Side-chain replacements in a minibinder against Ruminococcus PqqD

An arginine stands out at the binding site on Coenzyme PQQ synthesis protein D (PqqD) from Ruminococcus: its backbone pairs with a strand of the starting 93-residue minibinder, while its side chain forms a salt bridge to that same strand. All structures and binding outcomes here are computed predictions, not measurements.

Target sequence: MKLAVEMAVMELDGEWNAVAVGEDSTKFHGMLRLNETAADIIKLLSEDTDAETINSELAKKYPDSSSDEIARFVSEFIGQLRKASLLTE

Starting binder: SLPYEIDPEPSEEMVRRIFRIIRKALKKGAPKEIIVGLLRLLIFVIVNAPISEELREKFKKEFFELLEEVKEVFGEDLKEQMEKEFEEEKPLN

Backbone model:
């Protein structure tokens, strides 16, 4: 799975946002407001990946978070991206 | 590890929020492609938000004022491109 829309992530004053860039910026009419962990997932989805790989990468960055907490967050966020048609399989 | 939001619908709040984000992004030196993406989103939301025509005209004027700031950073060509894109944008309804 990867993003269906090319997106750029930016941090502005502790706020993380993702917006469509390139050719898709005329077709995708939304913006994602994100926490840092969700922004990390968006960056990983720029290339084809899976939930297991995403969970592994987040565990490296957030060693104080349990594997269950990471997996639950990843599953919920990917579910929302699918609902919004922002993922390709 | 906490919440995210996908903003699906045009609104007055969304217009005001995007104006603030673009001004912050310009001040922080964001790349041109990010600014263009945000400007295109702003055009769409201004045109399609369920607001009065008086408020829509106010936002349009503010948008053209914002393009003077864009010109100072990225040049006249981008300002003219975005003016044209706003003029050509049609409401969905």
């Amino acid at each position: 799975m990867k993003l269906a829309v090319e997106m750029a992530v930016m941090e502005l004053d502790g706020e993380w946002n993702a917006v469509a860039v390139g050719e898709d910026s005329t077709k995708f009419h939304g913006m994602l407001r994100l926490n840092e962990t969700a922004a990390d997932i968006i960056k990983l989805l720029s290339e084809d990946t899976d939930a297991e790989t995403i969970n592994s990468e987040l565990a490296k960055k957030y060693p104080d978070s349990s594997s269950d907490e990471i997996a639950r967050f990843v599953s919920e966020f990917i579910g929302q991206l699918r609902k919004a048609s922002l993922l390709t399989e | 590890s906490l919440p995210y939001e996908i903003d699906p619908e045009p609104s007055e709040e969304m217009v005001r929020r995007i104006f603030r984000i673009i001004r912050k992004a310009l001040k922080k030196g964001a790349p041109k492609e990010i600014i263009v993406g945000l400007l295109r989103l702003l055009i769409f939301v201004i045109v399609n938000a369920p607001i009065s025509e008086e408020l829509r005209e106010k936002f349009k004027k503010e948008f053209f004022e914002l393009l003077e700031e864009v010109k100072e950073v990225f040049g006249e060509d981008l300002k003219e491109q975005m003016e044209k894109e706003f003029e050509e944008e049609k409401p969905l309804n």

Besides this strand, the binder lays its first and second helices against the target. Each design is compared with the parent sequence, meaning the best one up to that point.

1. P3->Q leaves predicted binding unchanged. The loop proline only grazes target L34 and N35, whereas glutamine, which has a backbone NH, makes a main-chain hydrogen bond with N35. The backbone bond between binder D7 and target M31 disappears, possibly cancelling the gain. P3 stays.

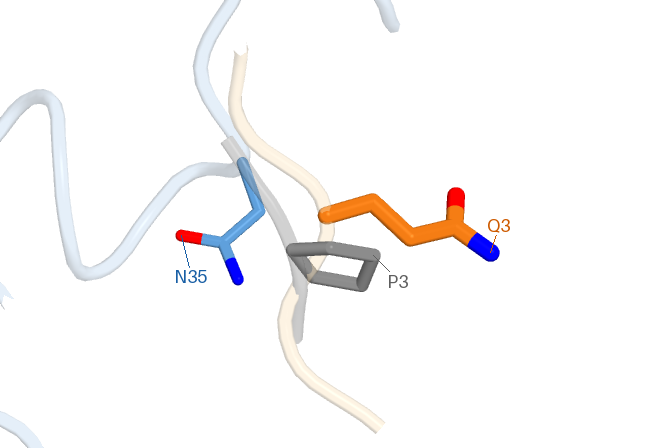
P3->Q beside target N35, with the old side chain gray, the new one orange and target residues blue. Here and below, any dashes link polar atoms that lie close in one sampled model; a bond that most other predictions lack is treated as absent in the text.

2. E80->K ranks about level with the parent sequence. Neither side chain keeps up any contact with the target from this spot on the fourth helix, which probably explains why the charge reversal is tolerated. It is not kept.

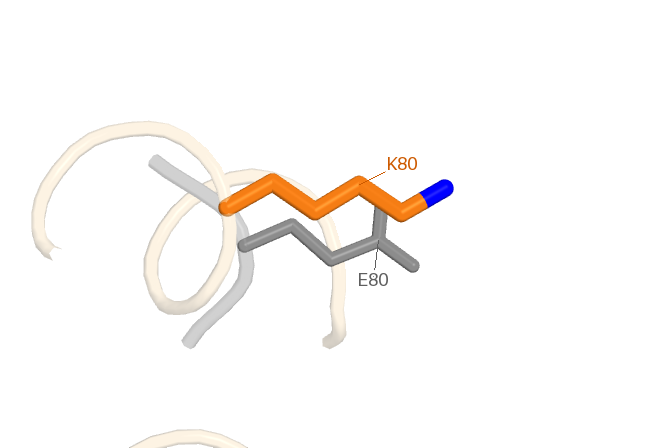
E80->K, with no target residue near enough to draw.

3. E33->M is neither favored nor disfavored by the calculation. On the second helix, glutamate just brushes target V21, and methionine rests against it. A nonpolar chain suits valine, but this contact apparently adds little, and E33 remains.

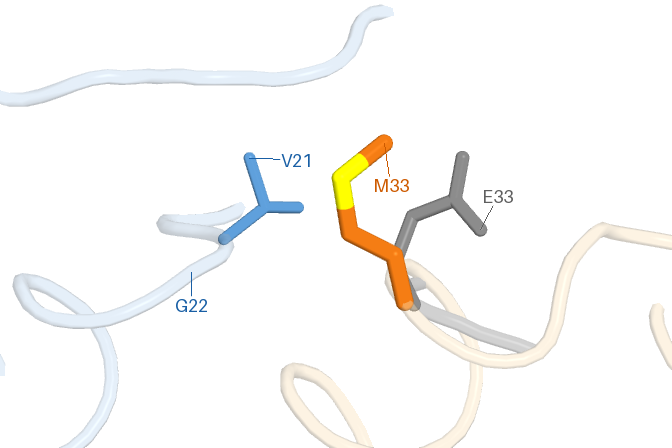
E33->M with target V21 and G22.

4. E5->F/G37->Y/F44->N is predicted to bind far worse and is discarded. In the parent sequence, binder E5 pairs and forms a salt bridge with target R33. On the second helix, G37 skims target V19, A20 and S25, and F44 lies against target H29. The new complex cannot be placed reliably, so its contacts are unknown. Crowding where glycine stood, a lost charge pair and a lost ring are all plausible causes.

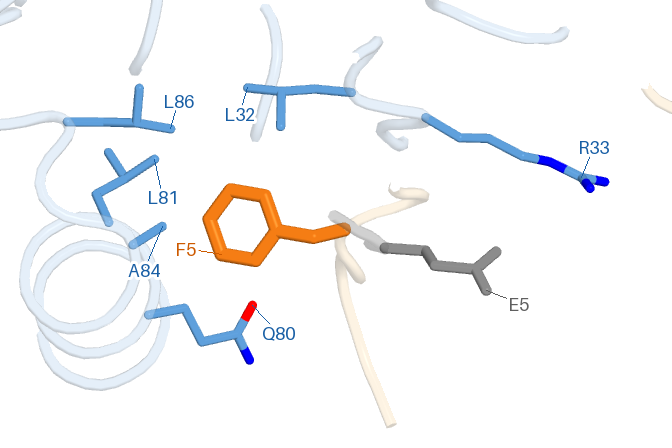
E5->F with target L32, R33, Q80, L81, A84 and L86.

5. With F44->Y, predicted binding is unchanged. Tyrosine meets target H29 as phenylalanine does, so either ring seems adequate. Added contacts from binder Y4 to target A38 and from binder E33 to target V21 bring no evident benefit, and F44 stays.

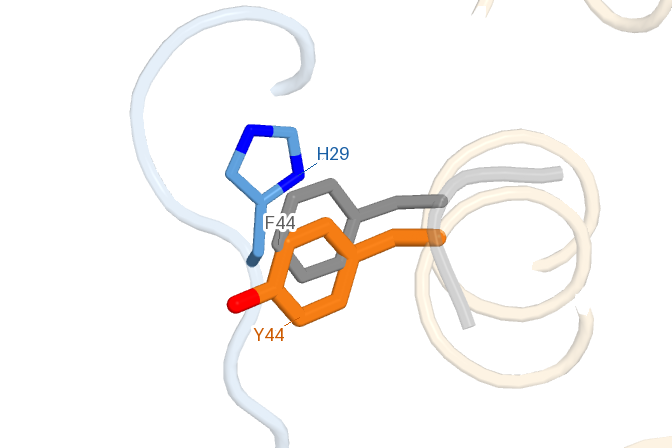
F44->Y next to target H29.

6. R17->L is not expected to alter affinity. The first-helix arginine lies against target R33, putting positive charges close together. Leucine keeps the contact without the charge, so that repulsion may cost little. The parent sequence stands.

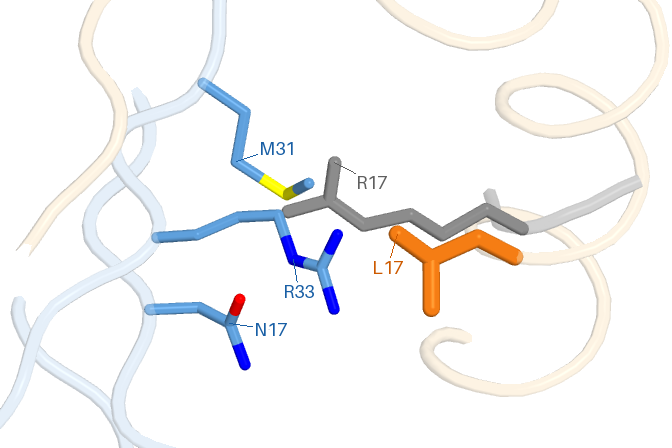
R17->L with target N17, M31 and R33.

7. K28->Q ranks about the same and is not adopted. Glutamine gives up the first-helix lysine's salt bridge to target D13 and finds no lasting partner, while binder M14 gains contact with target M31. The bridge looks dispensable, as solvent-exposed charge pairs often are.

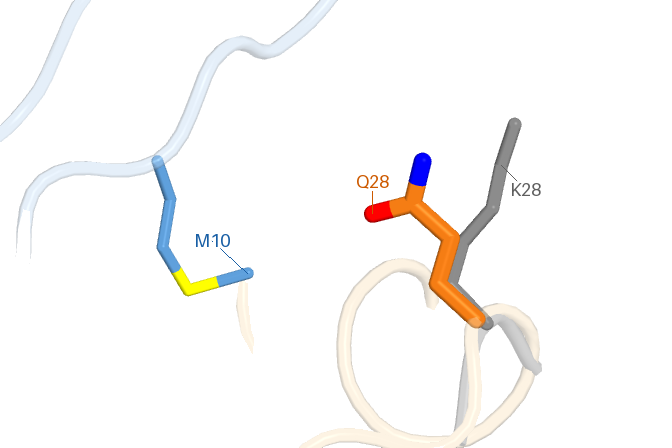
K28->Q near target M10, with the old binder laid onto the new pose.

8. E5->Q makes no real difference to predicted binding. Glutamine preserves the backbone pairing and packing with target R33, and a hydrogen bond takes the place of the salt bridge. A negative charge therefore seems optional here. E5 is retained.

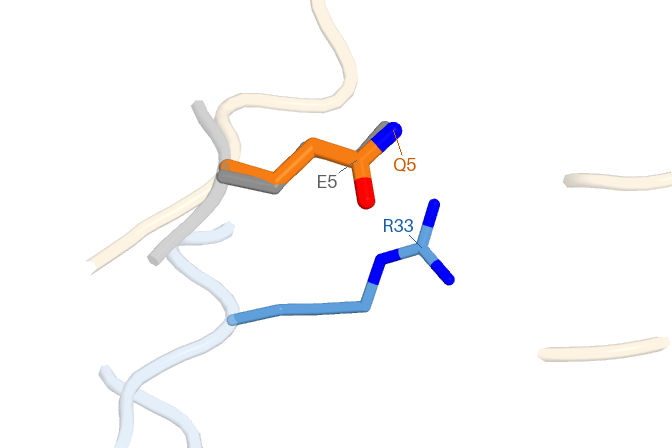
E5->Q beside target R33.

9. R40->T is predicted to bind about as well as the parent sequence. The second-helix arginine hydrogen-bonds to target S25 and lies along S25 and T26, while the shorter threonine scarcely reaches S25. These contacts appear to contribute little, and R40 stays.

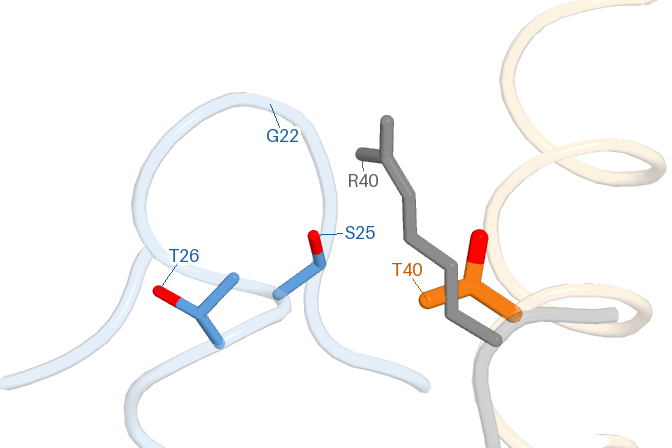
R40->T with target G22, S25 and T26.

10. For E5->T/L41->Y/F44->W, the calculation shows no preference. Binder T5 keeps only the backbone bond with target R33. Y41 covers target H29, G30 and M31 as leucine does, and W44 still meets H29. Binder E33 gains target V21, while binder Y4 loses target F73. This face of the second helix seems to have room for larger rings, but the set is not carried forward.

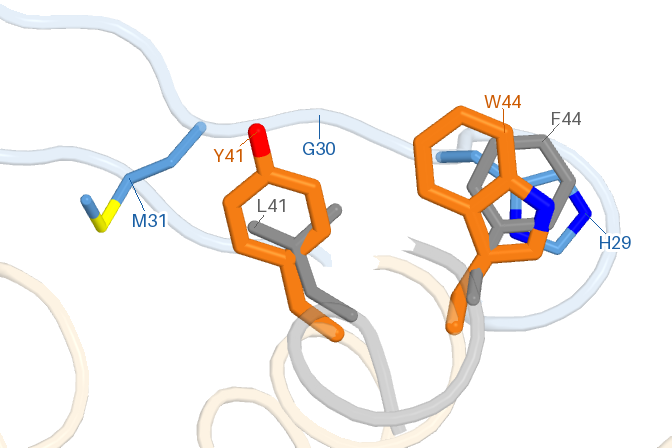
L41->Y/F44->W with target H29, G30 and M31.

11. P8->T is predicted to bind far better and becomes the parent sequence. Proline, in the loop just after the binder strand, has no persistent target contact. Threonine settles against target F28, and binder I6 now reaches target A84. The new packing may be responsible, or removing the proline ring may let the end of the strand seat more comfortably.

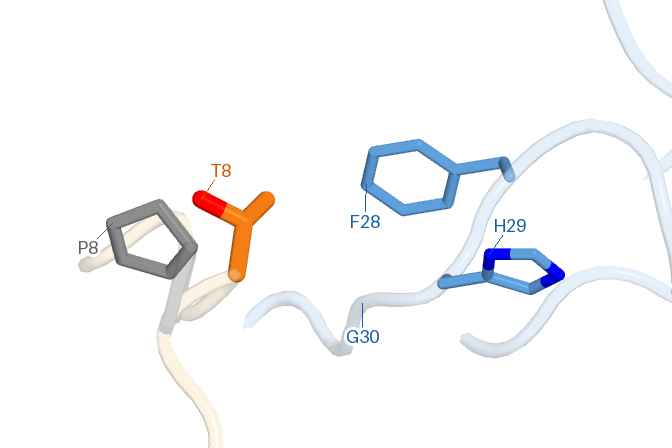
P8->T with target F28, H29 and G30.

12. I34->T is favored by the calculation and is carried forward. Both side chains touch target A8 and M10 from the second helix, so the local contacts do not explain the gain. Elsewhere, binder I6 picks up target F28 and binder L41 picks up target V19. Perhaps the smaller branched residue lets the binder settle closer.

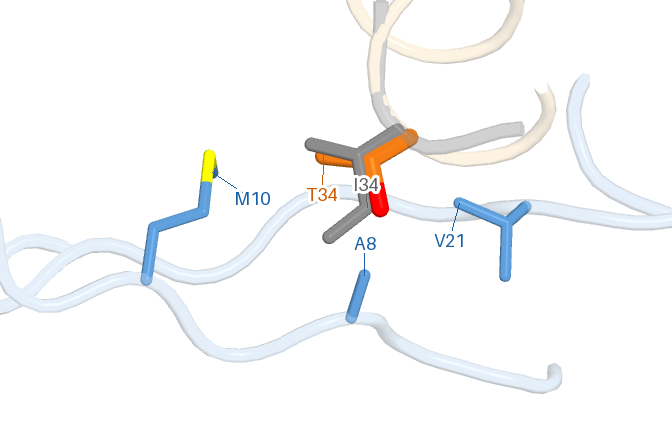
I34->T with target A8, M10 and V21.

13. D7->N/M14->F/E33->K is expected to enhance affinity, and all three replacements enter the parent sequence. Binder N7 keeps the backbone bond with target M31. On the first helix, M14 touches target G30, while F14 spans G30 and M31. Binder E33 by now sits near the like-charged target E6; lysine makes this a salt bridge and keeps the contact with target V21, though a hydrogen bond to the target G22 backbone goes. Binder Y4 also gains target A38. Broader packing and better charge matching could both help, but no replacement is isolated.

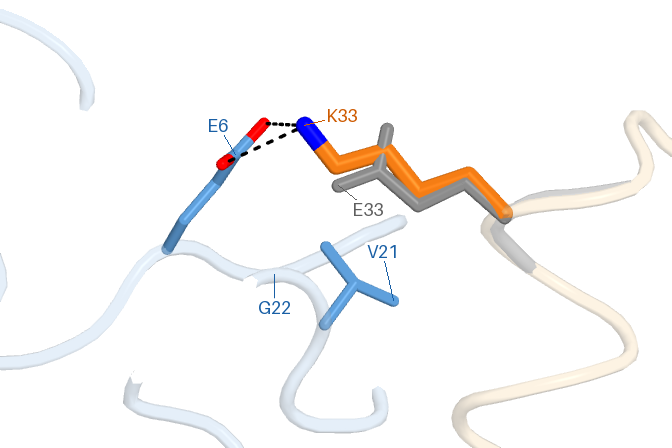
E33->K with target E6, V21 and G22.

14. After K33->Q, predicted binding is unchanged. Glutamine stays against target V21 but loses the salt bridge to target E6, so that bridge is unlikely to explain the previous gain alone. Removing the acid might matter, although methionine here gives no benefit in the starting binder. K33 remains.

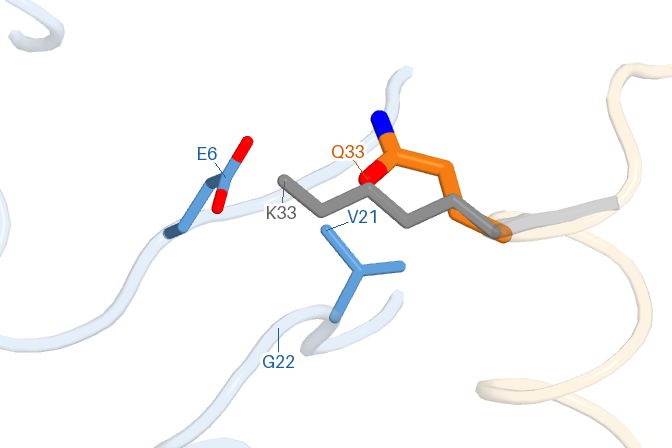
K33->Q with target E6, V21 and G22.

15. K24->E/L38->M/F44->Y ranks worse and is dropped. On the first helix, E24 still touches target L12, but it puts a negative charge by target D13, where lysine makes a salt bridge. On the second, M38 keeps leucine's contact with target V19 but loses target M10, and Y44 still meets target H29. Binder F14 loses target G30 and binder T34 loses target M10, while binder I21 and A30 gain target L12 and M10, respectively. Since F44->Y alone is neutral in the starting binder, repulsion at 24 or altered packing at 38 is the likelier cause.

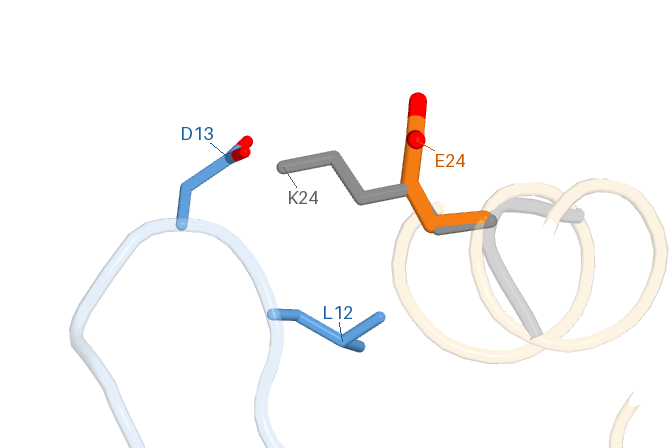
K24->E with target L12 and D13.

16. N7->Y ranks alongside the parent sequence. The backbone bond with target M31 persists, the ring adds packing against that methionine, and binder R40 gains a hydrogen bond to target S25. Aspartate, asparagine and tyrosine all support the pairing, suggesting that position 7 works mainly through its backbone. N7 is kept.

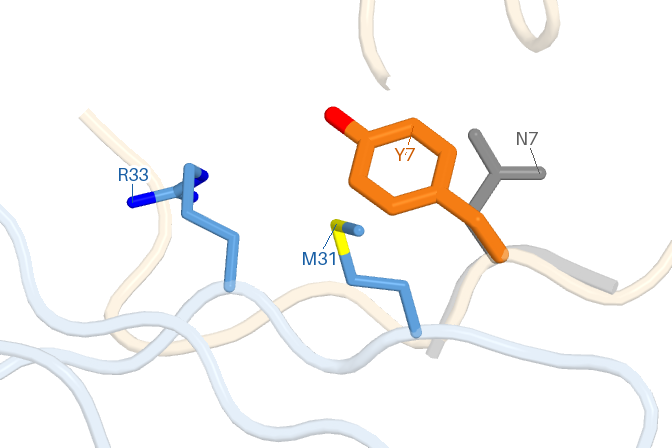
N7->Y with target M31 and R33.

17. R17->Y leaves expected affinity about where it is. Binder R17 hydrogen-bonds to target N17, touches target M31 and sits near the positive target R33. Tyrosine keeps the N17 and M31 contacts, lies against R33 and adds hydrogen bonds to target E15 and R33. Binder I21 also gains target L12. Losses may offset this: binder L2 no longer hydrogen-bonds to target R33, binder E5 stops packing against it, and binder Y4 leaves target A38. The replacement is not adopted.

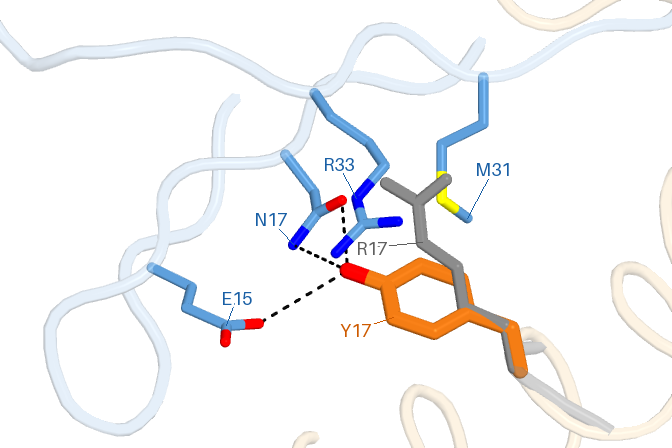
R17->Y with target E15, N17, M31 and R33.

The best overall is design 13, which carries D7->N/P8->T/M14->F/E33->K/I34->T. It is predicted to bind far better than the starting binder, and its interface is modelled with confidence.

Final binder: SLPYEINTEPSEEFVRRIFRIIRKALKKGAPKKTIVGLLRLLIFVIVNAPISEELREKFKKEFFELLEEVKEVFGEDLKEQMEKEFEEEKPLN

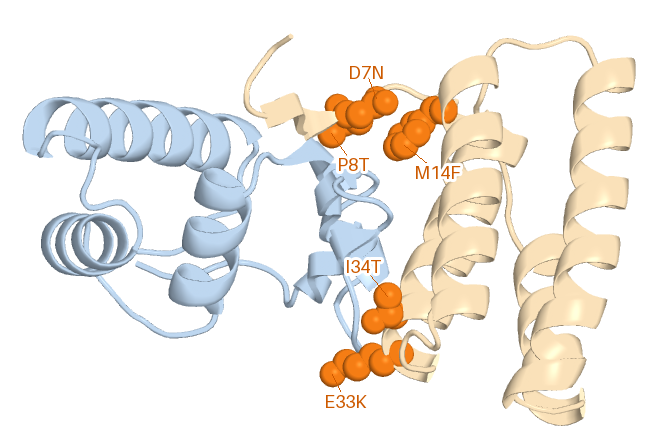
The whole final complex, with the target pale blue, the binder pale orange and side chains that differ from the start as orange spheres.

The predictions favor a binder strand whose backbone at positions 5 and 7 pairs with target R33 and M31, with some freedom in those side chains. Alongside, aromatic binder Y4 covers target L34, F73 and F77, and aliphatic binder I6 meets target L32 and A84, though neither is varied here. The clearest single preferences are threonine over proline at binder position 8, by target F28, and threonine over isoleucine at 34, by target A8 and M10.

On the binder helices, the favored arrangement has phenylalanine at 14 over target G30 and M31 and lysine or glutamine at 33 near target E6, although the gain at these positions is seen only in combination with N7. It also keeps lysine at 24 by target D13, leucine at 38 on target M10 and V19, and a large hydrophobic residue at 41 and an aromatic ring at 44 by target H29. Extra contacts from binder positions 7 and 17 bring no predicted gain. The calculation argues against an acid at 24 combined with methionine at 38, and strongly against combining phenylalanine at 5, tyrosine in place of G37 and asparagine at 44.